# Designing an antibody Fv against Hsp15

Target, heat shock protein Hsp15 from Alphaproteobacteria: MSAPNPQGETIRLDKWLWFTRFFKSRSIAGQVCKAGKVRVSGTKVTKPSHALRVGDVLTFPAGNQLHVVRVLALGERRGPATEARTLFEQVEEPQRLAPPPDAKPPGARRPKGAGRPTKRERRQMDQLKDS

Starting heavy (HC) and light (LC) chains, each numbered sequentially: VH: EVKLEESGGGLVQPGGSMKLSCVASGFSLGNYAMNWVRQSPEKGLEWVAEIDSKIYNFGTHYAESVKGRFTISRDDSKSSVYLQMNNLRPEDTGIYYCTRDPVSDKHYWGQGTLVTVSA VL: DIVLTQSPASLAVSLGQRATISCRASESLDRNGRKLLNWFQQKPGQPPKLLIYSMYYRKSGVPARFSGSGSGTDFSLNIHPMEEDDIAMYFCQQGKSDRRTFGGGTKLEIK

Predicted starting complex, target first:
């Protein structure tokens, strides 16, 4: 029951992340890849040129969230948002990333527990670190 | 468990106004585009309006038949999507469903709320 | 807008036999190597529910007796073998255009 997937058809990882509008530019998408922030089907990838196929599952940070998406189509262009979101589906509920360690809480004093990620957010961050 | 629960339907006269609500549970609403689709015996299923997720800047889109009269909105802190319907016409009569995009393995529909526009 | 024409409007099929429902689009639904035609089932008193998306992906929990086929402008939903639980209305829907459209529906009954 897997849907037909043309063997050998691929797209560059950075280009796909740009087509989906997860990132404003291909250069930014490439920087995220080079930083080791992207996993493809469980494997950390660092090359922006990594060959991405329909059915691959990506884990990556974007917009203060950790995304886990399945590639539904490779795309032909960076189209409008309505076209862009047809290229993928969420596999897991996106989780908010923890604030940077140096972030100050509102007010003059740091509340107890401020800035610590929840257990769920920590698992997502750990997944990123492993990539 | 993902649930979408519509409310706010009822009987309204032509020219009147009504606001529909859709409360989402089991997922973080802000991460998803959301839609209203309506159903009537005469027109069948008809897409009405869409509001994009935060990553797509909450962009809105409307069917031509409702543009200028209907406004879709969302309040992610209340896990809710709304449809404000103004200047209602008899042809707006139908069951209004809230749905979660994209149409893929995790596509969900609410149970619907009936809107009747009749003199 | 993309017009979807379903046929037949009503279909009666004996238990264990094949039911075939057609959907024709006013323009090709191919985009990016995908066939952007979806199938929904609606039982009385219930909302529609997704069966098949992008012509050939079954939604989780949908039995293997449901399958989609087609390309371009001509698509079919096949149900084989027909079971009593399959009595419902069936709708095709295109996801290519921002202005999504649905077919008029097909009522499927047991002969």
């Amino acid at each position: 029951m897997s849907a037909p997937n043309p063997q050998g058809e691929t797209i560059r990882l950075d280009k796909w992340l740009w087509f989906t509008r997860f990132f404003k530019s291909r250069s930014i998408a490439g920087q995220v890849c080079k930083a080791g922030k992207v996993r493809v089907s469980g494997t950390k990838v660092t090359k922006p040129s990594h060959a991405l196929r329909v059915g691959d599952v990506l884990t990556f940070p974007a917009g203060n969230q950790l995304h886990v998406v399945r590639v539904l189509a490779l795309g032909e262009r960076r189209g409008p948002a309505t076209e862009a979101r047809t290229l993928f589906e969420q596999v897991e509920e996106p989780q908010r990333l923890a604030p940077p360690p140096d972030a100050k809480p509102p007010g003059a004093r740091r509340p107890k527990g401020a800035g610590r990620p929840t257990k769920r957010e920590r698992r997502q961050m750990d997944q990123l670190k492993d990539s | 468990e993902v649930k979408l629960e519509e409310s706010g339907g009822g009987l309204v006269q032509p020219g009147g106004s009504m606001k529909l609500s859709c409360v989402a549970s089991g997922f973080s609403l802000g991460n998803y585009a959301m839609n209203w689709v309506r159903q009537s015996p005469e027109k069948g299923l008809e897409w009405v309006a869409e509001i994009d997720s935060k990553i797509y800047n909450f962009g809105t889109h409307y069917a031509e038949s409702v543009k200028g009269r209907f406004t879709i909105s969302r309040d992610d802190s209340k896990s809710s999507v709304y449809l404000q319907m103004n200047n209602l016409r008899p042809e707006d009569t139908g069951i209004y469903y809230c749905t979660r995009d994209p149409v893929s393995d995790k596509h969900y529909w609410g149970q619907g709320t009936l809107v009747t526009v009749s003199a | 807008d993309i017009v979807l024409t379903q046929s037949p409007a009503s279909l009666a099929v004996s238990l264990g036999q094949r039911a075939t429902i057609s959907c024709r689009a006013s323009e090709s639904l191919d985009r990016n190597g995908r066939k952007l035609l979806n199938w929904f089932q609606q039982k009385p008193g219930q909302p529609p529910k997704l069966l098949i998306y992008s012509m050939y992906y079954r939604k989780s929990g949908v039995p293997a007796r449901f399958s989609g086929s087609g390309s371009g402008t001509d698509f079919s939903l096949n149900i084989h073998p027909m079971e009593e639980d399959d009595i419902a209305m069936y709708f095709c829907q295109q996801g290519k255009s921002d202005r999504r459209t649905f077919g008029g529906g097909t009522k499927l009954e047991i002969k």

Nothing here is measured: all structures and outcomes are computed predictions.

## The heavy-chain loops

Problem: Round 1 swaps HC aspartate 105 to glutamate. The aspartate's backbone hydrogen-bonds to target Glu89. Is the variant a weaker or stronger partner?

Solution: Apparently neither, by prediction, so the starting design remains our reference, the best so far. The longer side chain keeps its negative charge and only grazes Glu89.

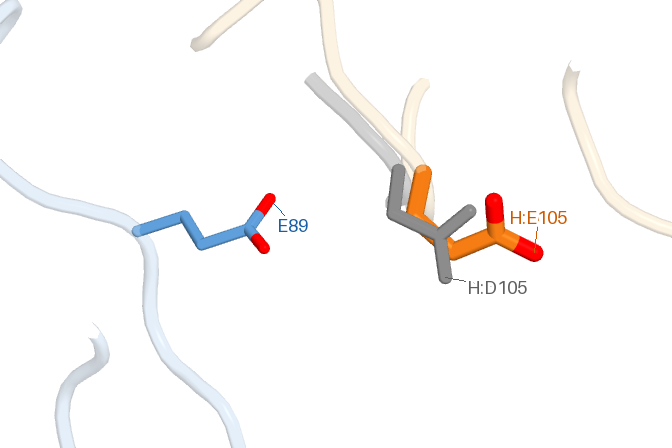
HC aspartate 105 to glutamate, with the old side chain gray, the new one orange and target Glu89 blue. Throughout, dashed lines are the polar contacts of just the one model drawn; some don't hold up in repeat predictions, and the text doesn't count them.

Problem: Round 2 swaps HC lysine 54, which has no steady target contact, to glutamate. Is affinity enhanced over the reference?

Solution: Yes, predicted affinity is enhanced, and this becomes the reference. Glu54 forms a salt bridge with target Arg96, so the charge reversal probably supplies an attraction that lysine cannot. Elsewhere, the HC Asn31 backbone gains a hydrogen bond to target Gln90, while HC Ser104 loses one to target Glu89.

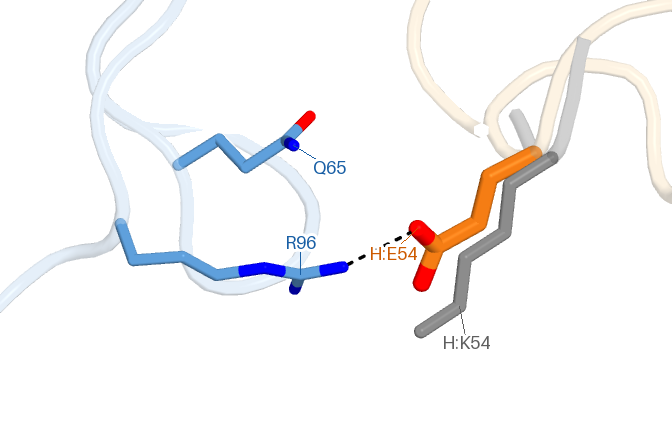
HC lysine 54 to glutamate, with target Gln65 and Arg96.

## The first loop of each chain

Problem: Round 3 swaps LC arginine 31, which rests against target Glu83, to tryptophan. Would you estimate that this strengthens, weakens or preserves binding?

Solution: It weakens binding greatly, by this estimate, and is discarded. No reliable binding arrangement emerges, so we can only infer that a bulky, uncharged ring suits this acidic neighbour poorly.

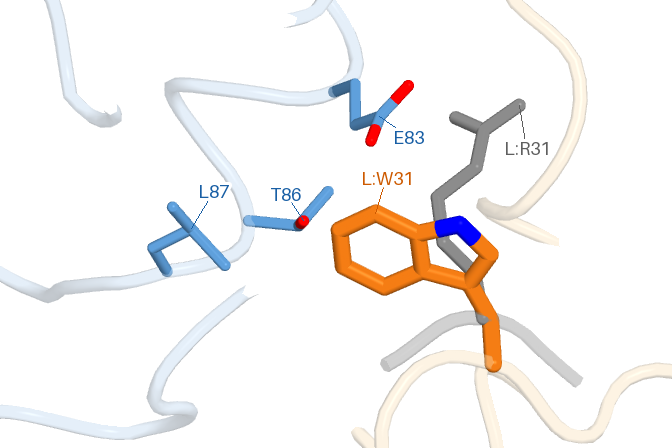
LC arginine 31 to tryptophan, with target Glu83, Thr86 and Leu87.

Problem: Round 4 swaps HC serine 28 to phenylalanine. The serine's backbone hydrogen-bonds to target Glu93. Does this help, hurt or do neither?

Solution: It is predicted to be neutral, and serine stays. The bond survives, as a backbone interaction can, and the ring finds no contact of its own.

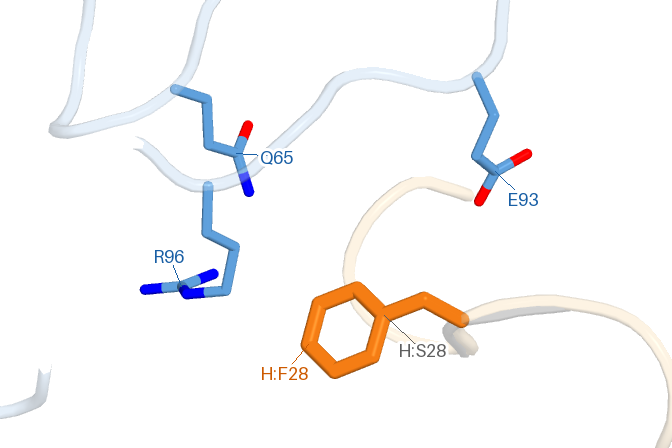
HC serine 28 to phenylalanine, with target Gln65, Glu93 and Arg96.

## Across both chains

Problem: Round 5 swaps HC isoleucine 55 to leucine, HC proline 102 to glycine and LC methionine 55 to alanine. Only the isoleucine has a steady contact, with target Phe22. Is this version a better binder than the reference?

Solution: Yes, it is the better predicted binder, and all three swaps carry forward. Leu55 still lies against Phe22, while Gly102 and Ala55 make no lasting contact. The binder shifts: HC Val103 now meets target Leu72 and Thr86, and HC Ser104 regains its bond to Glu89. Hydrogen bonds from HC Asn31 to Gln90, HC Tyr32 to Glu93 and LC Asn32 to Glu76 disappear. Glycine's flexibility may let neighbouring Val103 settle, but we cannot credit any single swap.

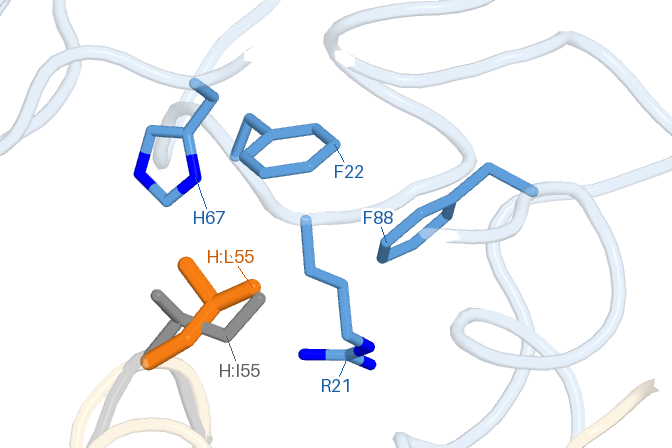
HC isoleucine 55 to leucine, with target Arg21, Phe22, His67 and Phe88.

Problem: Round 6 swaps HC alanine 33 to leucine and LC arginine 34 to leucine. The alanine just brushes target Arg85, and the arginine lies against target Leu72 and Ala73. Is the pair favourable or unfavourable for binding?

Solution: Favourable, the prediction says, and both join the reference. The binder shifts again, with HC Leu33 packing against Arg85 and LC Leu34 against Ala73 and Thr86. Leucines plausibly suit these small, uncharged residues and arginine's hydrocarbon stem, though their separate contributions are unknown.

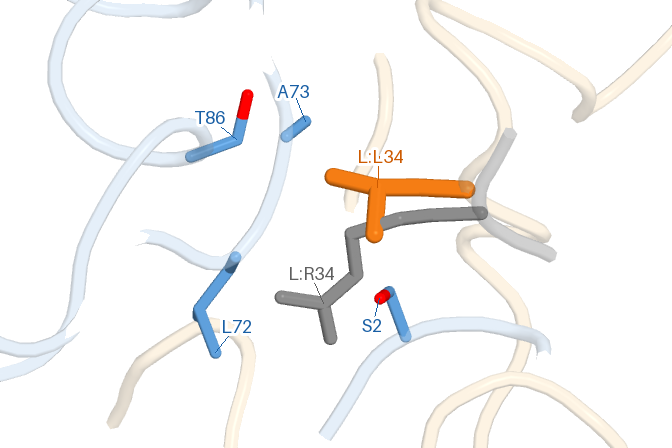
LC arginine 34 to leucine, with target Ser2, Leu72, Ala73 and Thr86.

## The first and second loops and their surroundings

Problem: Round 7 swaps HC leucine 29, which has no steady target contact, to valine. Is this a weaker or stronger partner?

Solution: Stronger, it appears from the model, and valine enters the reference. It makes no steady contact either. However, HC Asn31 recovers its backbone bond to target Gln90 and packs against Glu93, while HC Tyr56 gains a hydrogen bond to the target's Arg85 backbone. The smaller side chain may help indirectly by reseating the loops.

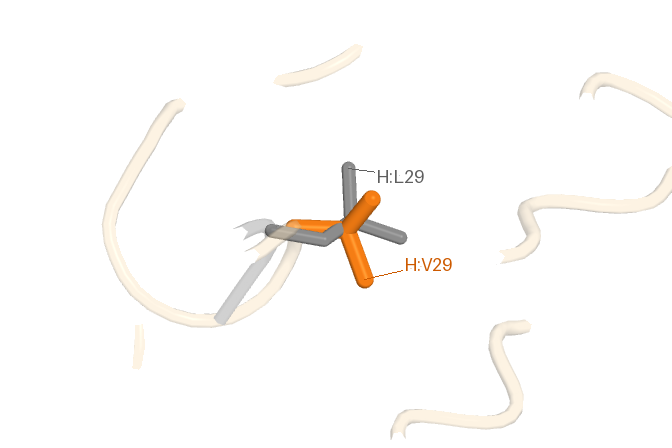
HC leucine 29 to valine, with no target residue near enough to draw.

Problem: Round 8 swaps HC tyrosine 32 to leucine, HC tyrosine 56 to lysine and LC asparagine 32 to leucine. Tyr32 lies against target Gln90 and Glu93. Tyr56 nestles among target Arg21, Ala81, Ala84 and Arg85, hydrogen-bonding to the backbones of Thr20 and Arg85. Asn32 touches target Gly75 and Leu87 and bonds to the Glu76 backbone. Is affinity enhanced?

Solution: No, predicted affinity is sharply diminished, and the reference stands. The model cannot place this variant reliably. Lysine between two target arginines is a natural suspect, but either leucine could also contribute.

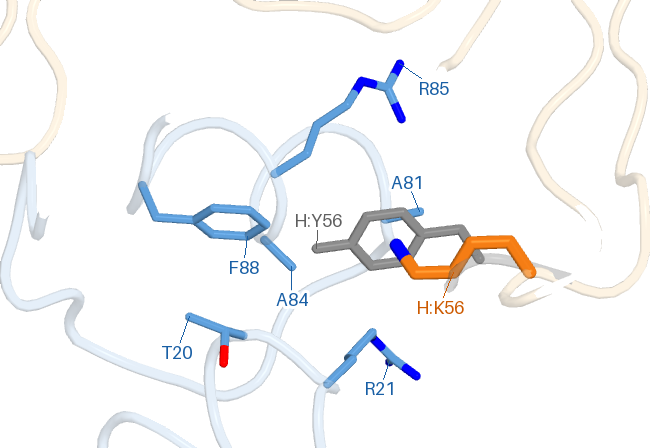
HC tyrosine 56 to lysine, overlaid on the reference pose, with target Thr20, Arg21, Ala81, Ala84, Arg85 and Phe88.

Problem: Round 9 swaps HC tyrosine 32 to tryptophan and LC tyrosine 57 to methionine. The first touches target Gln90 and Glu93, and the second hydrogen-bonds to the target's Ser2 backbone. What is your best estimate of the effect on binding?

Solution: The pair preserves it, by this estimate, and neither swap is kept. Trp32 retains the packing and adds a hydrogen bond to Glu93. Met57 loses hold of the target, and HC Asn31 loses its bond to Gln90. Gains and losses may cancel.

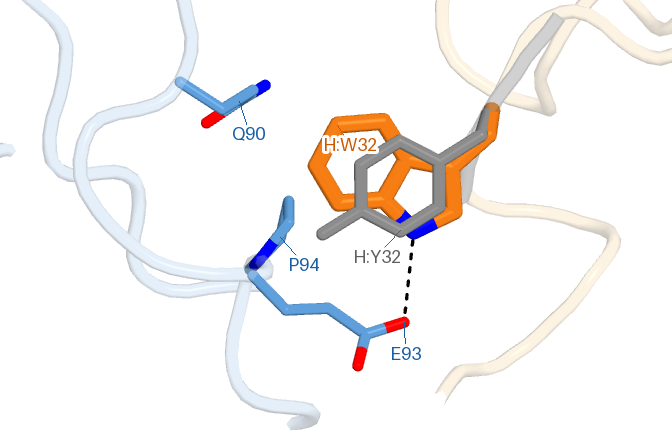
HC tyrosine 32 to tryptophan, with target Gln90, Glu93 and Pro94.

Problem: Round 10 swaps LC arginine 31, still against target Glu83, to leucine. Helpful, harmful or neutral?

Solution: It hurts predicted binding, so arginine stays. Leucine still touches Glu83, and LC Asp98 gains a salt bridge to target Arg85, but the contacts of HC Asn31 with Gln90 and LC Leu36 with Thr86 are lost. Since tryptophan also does worse here, positive charge near Glu83 may matter.

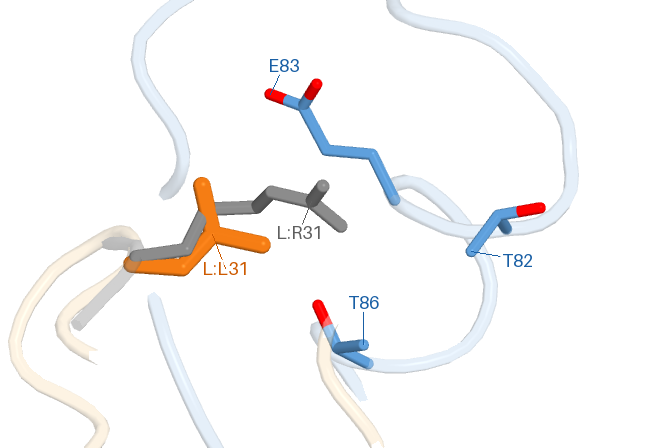
LC arginine 31 to leucine, with target Thr82, Glu83 and Thr86.

Problem: Round 11 swaps HC aspartate 52 to serine and LC glycine 33 to leucine. The aspartate forms a salt bridge with target Arg85, while the glycine has no steady contact. Is this a better binder?

Solution: No, it is predicted to be poorer, and is set aside. Ser52 makes no lasting contact, and Leu33 only skims target Pro4 and Glu9. The lost salt bridge is the likely cost, although the swaps are not tried separately.

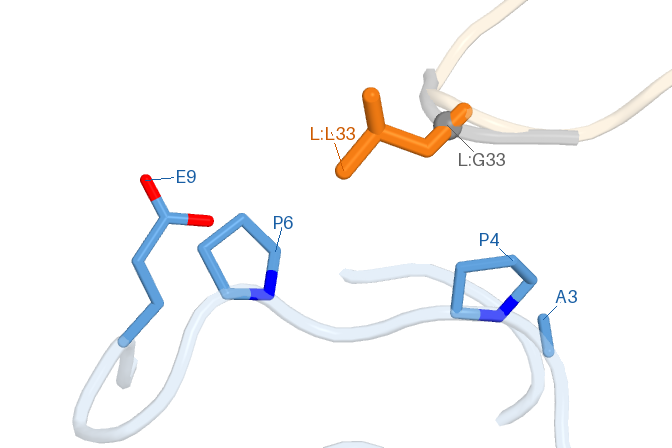
LC glycine 33 to leucine, with target Ala3, Pro4, Pro6 and Glu9.

Problem: Round 12 swaps HC tyrosine 56 to lysine and LC tyrosine 53 to arginine. Tyr56 sits among target Arg21, Ala81, Ala84 and Arg85, while Tyr53, in the framework, has no steady target contact. Favourable or unfavourable?

Solution: Strongly unfavourable, by prediction, and neither is adopted. Again there is no trustworthy placement. Sharing Lys56 with round 8 strengthens the suspicion that this site needs the tyrosine, without proving it.

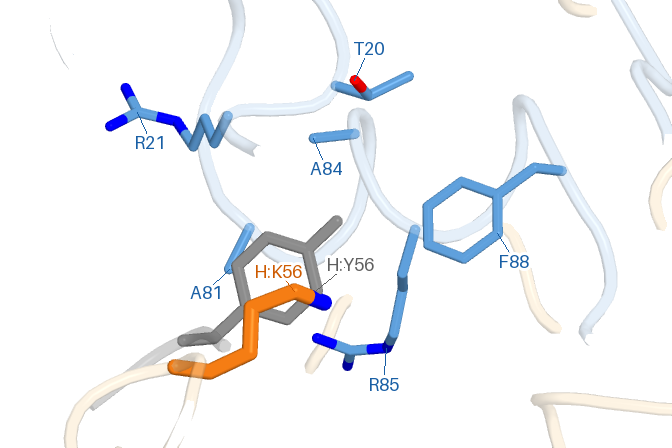
HC tyrosine 56 to lysine, overlaid on the reference pose, with target Thr20, Arg21, Ala81, Ala84, Arg85 and Phe88.

Problem: Round 13 swaps LC glycine 33, which lacks a steady target contact, to lysine. Weaker or stronger?

Solution: Neither, as modelled, so glycine remains. Lys33 forms a salt bridge with target Glu9, yet brings no clear gain. Perhaps water competes for these charges at the interface's edge.

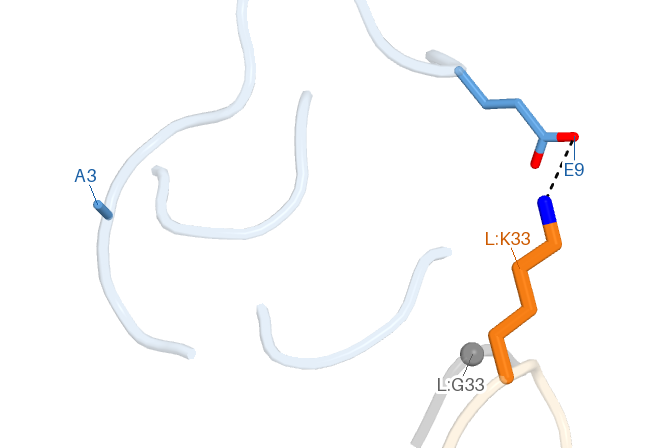
LC glycine 33 to lysine, with target Ala3 and Glu9.

Problem: Round 14 swaps HC asparagine 31 to phenylalanine. The asparagine hydrogen-bonds to target Gln65 and Glu93, bonds through its backbone to Gln90, and touches Glu93 and Pro94. Is affinity enhanced?

Solution: No, predicted affinity is comparable, and the reference is unchanged. Phe31 keeps the backbone bond and lies against Gln65, Glu93, Pro94 and Arg96. HC Tyr32 now bonds to Glu93 and HC Glu54 to Gln65, which may help offset the lost side-chain bonds.

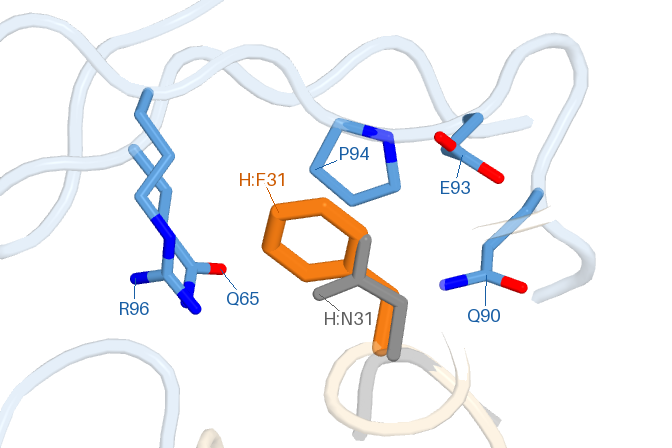
HC asparagine 31 to phenylalanine, with target Gln65, Gln90, Glu93, Pro94 and Arg96.

## What this target wants

The best design comes from round 7, with a confidently modelled interface and far better predicted binding than the start. It carries HC Val29, Leu33, Glu54, Leu55 and Gly102, plus LC Leu34 and Ala55.

Final sequences: VH: EVKLEESGGGLVQPGGSMKLSCVASGFSVGNYLMNWVRQSPEKGLEWVAEIDSELYNFGTHYAESVKGRFTISRDDSKSSVYLQMNNLRPEDTGIYYCTRDGVSDKHYWGQGTLVTVSA VL: DIVLTQSPASLAVSLGQRATISCRASESLDRNGLKLLNWFQQKPGQPPKLLIYSAYYRKSGVPARFSGSGSGTDFSLNIHPMEEDDIAMYFCQQGKSDRRTFGGGTKLEIK

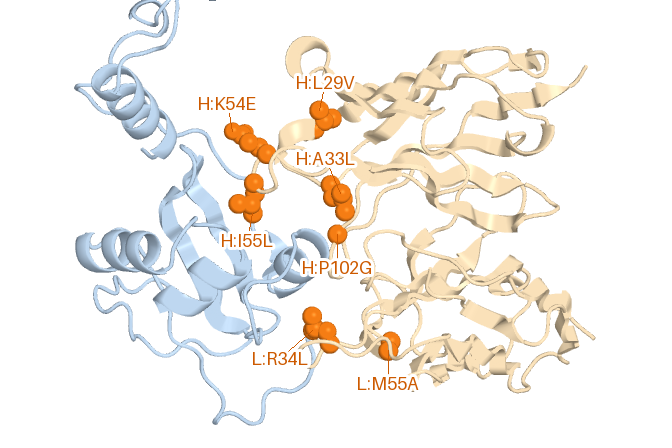
The final complex, with the target pale blue, the binder pale orange and side chains that differ from the start as orange spheres.

The predictions favor acidic partners for the target's arginines: HC Glu50 and Asp52 for Arg85, and HC Glu54 for Arg96. They favor HC Tyr56 between target Arg21 and Arg85, and LC Arg31 beside target Glu83. Nonpolar side chains supply further packing, with HC Leu33 on Arg85, HC Leu55 on Phe22 and Phe88, HC Val103 on Leu72 and Thr86, and LC Leu34 on Ala73 and Thr86. Behind the contacts, valine is preferred to leucine at HC 29.

They argue against large hydrophobic residues at LC 31 and, less certainly, against lysine at HC 56 or losing the acid at HC 52. Phenylalanine at HC 28 or 31 and an extra salt bridge to target Glu9 offer no clear predicted gain.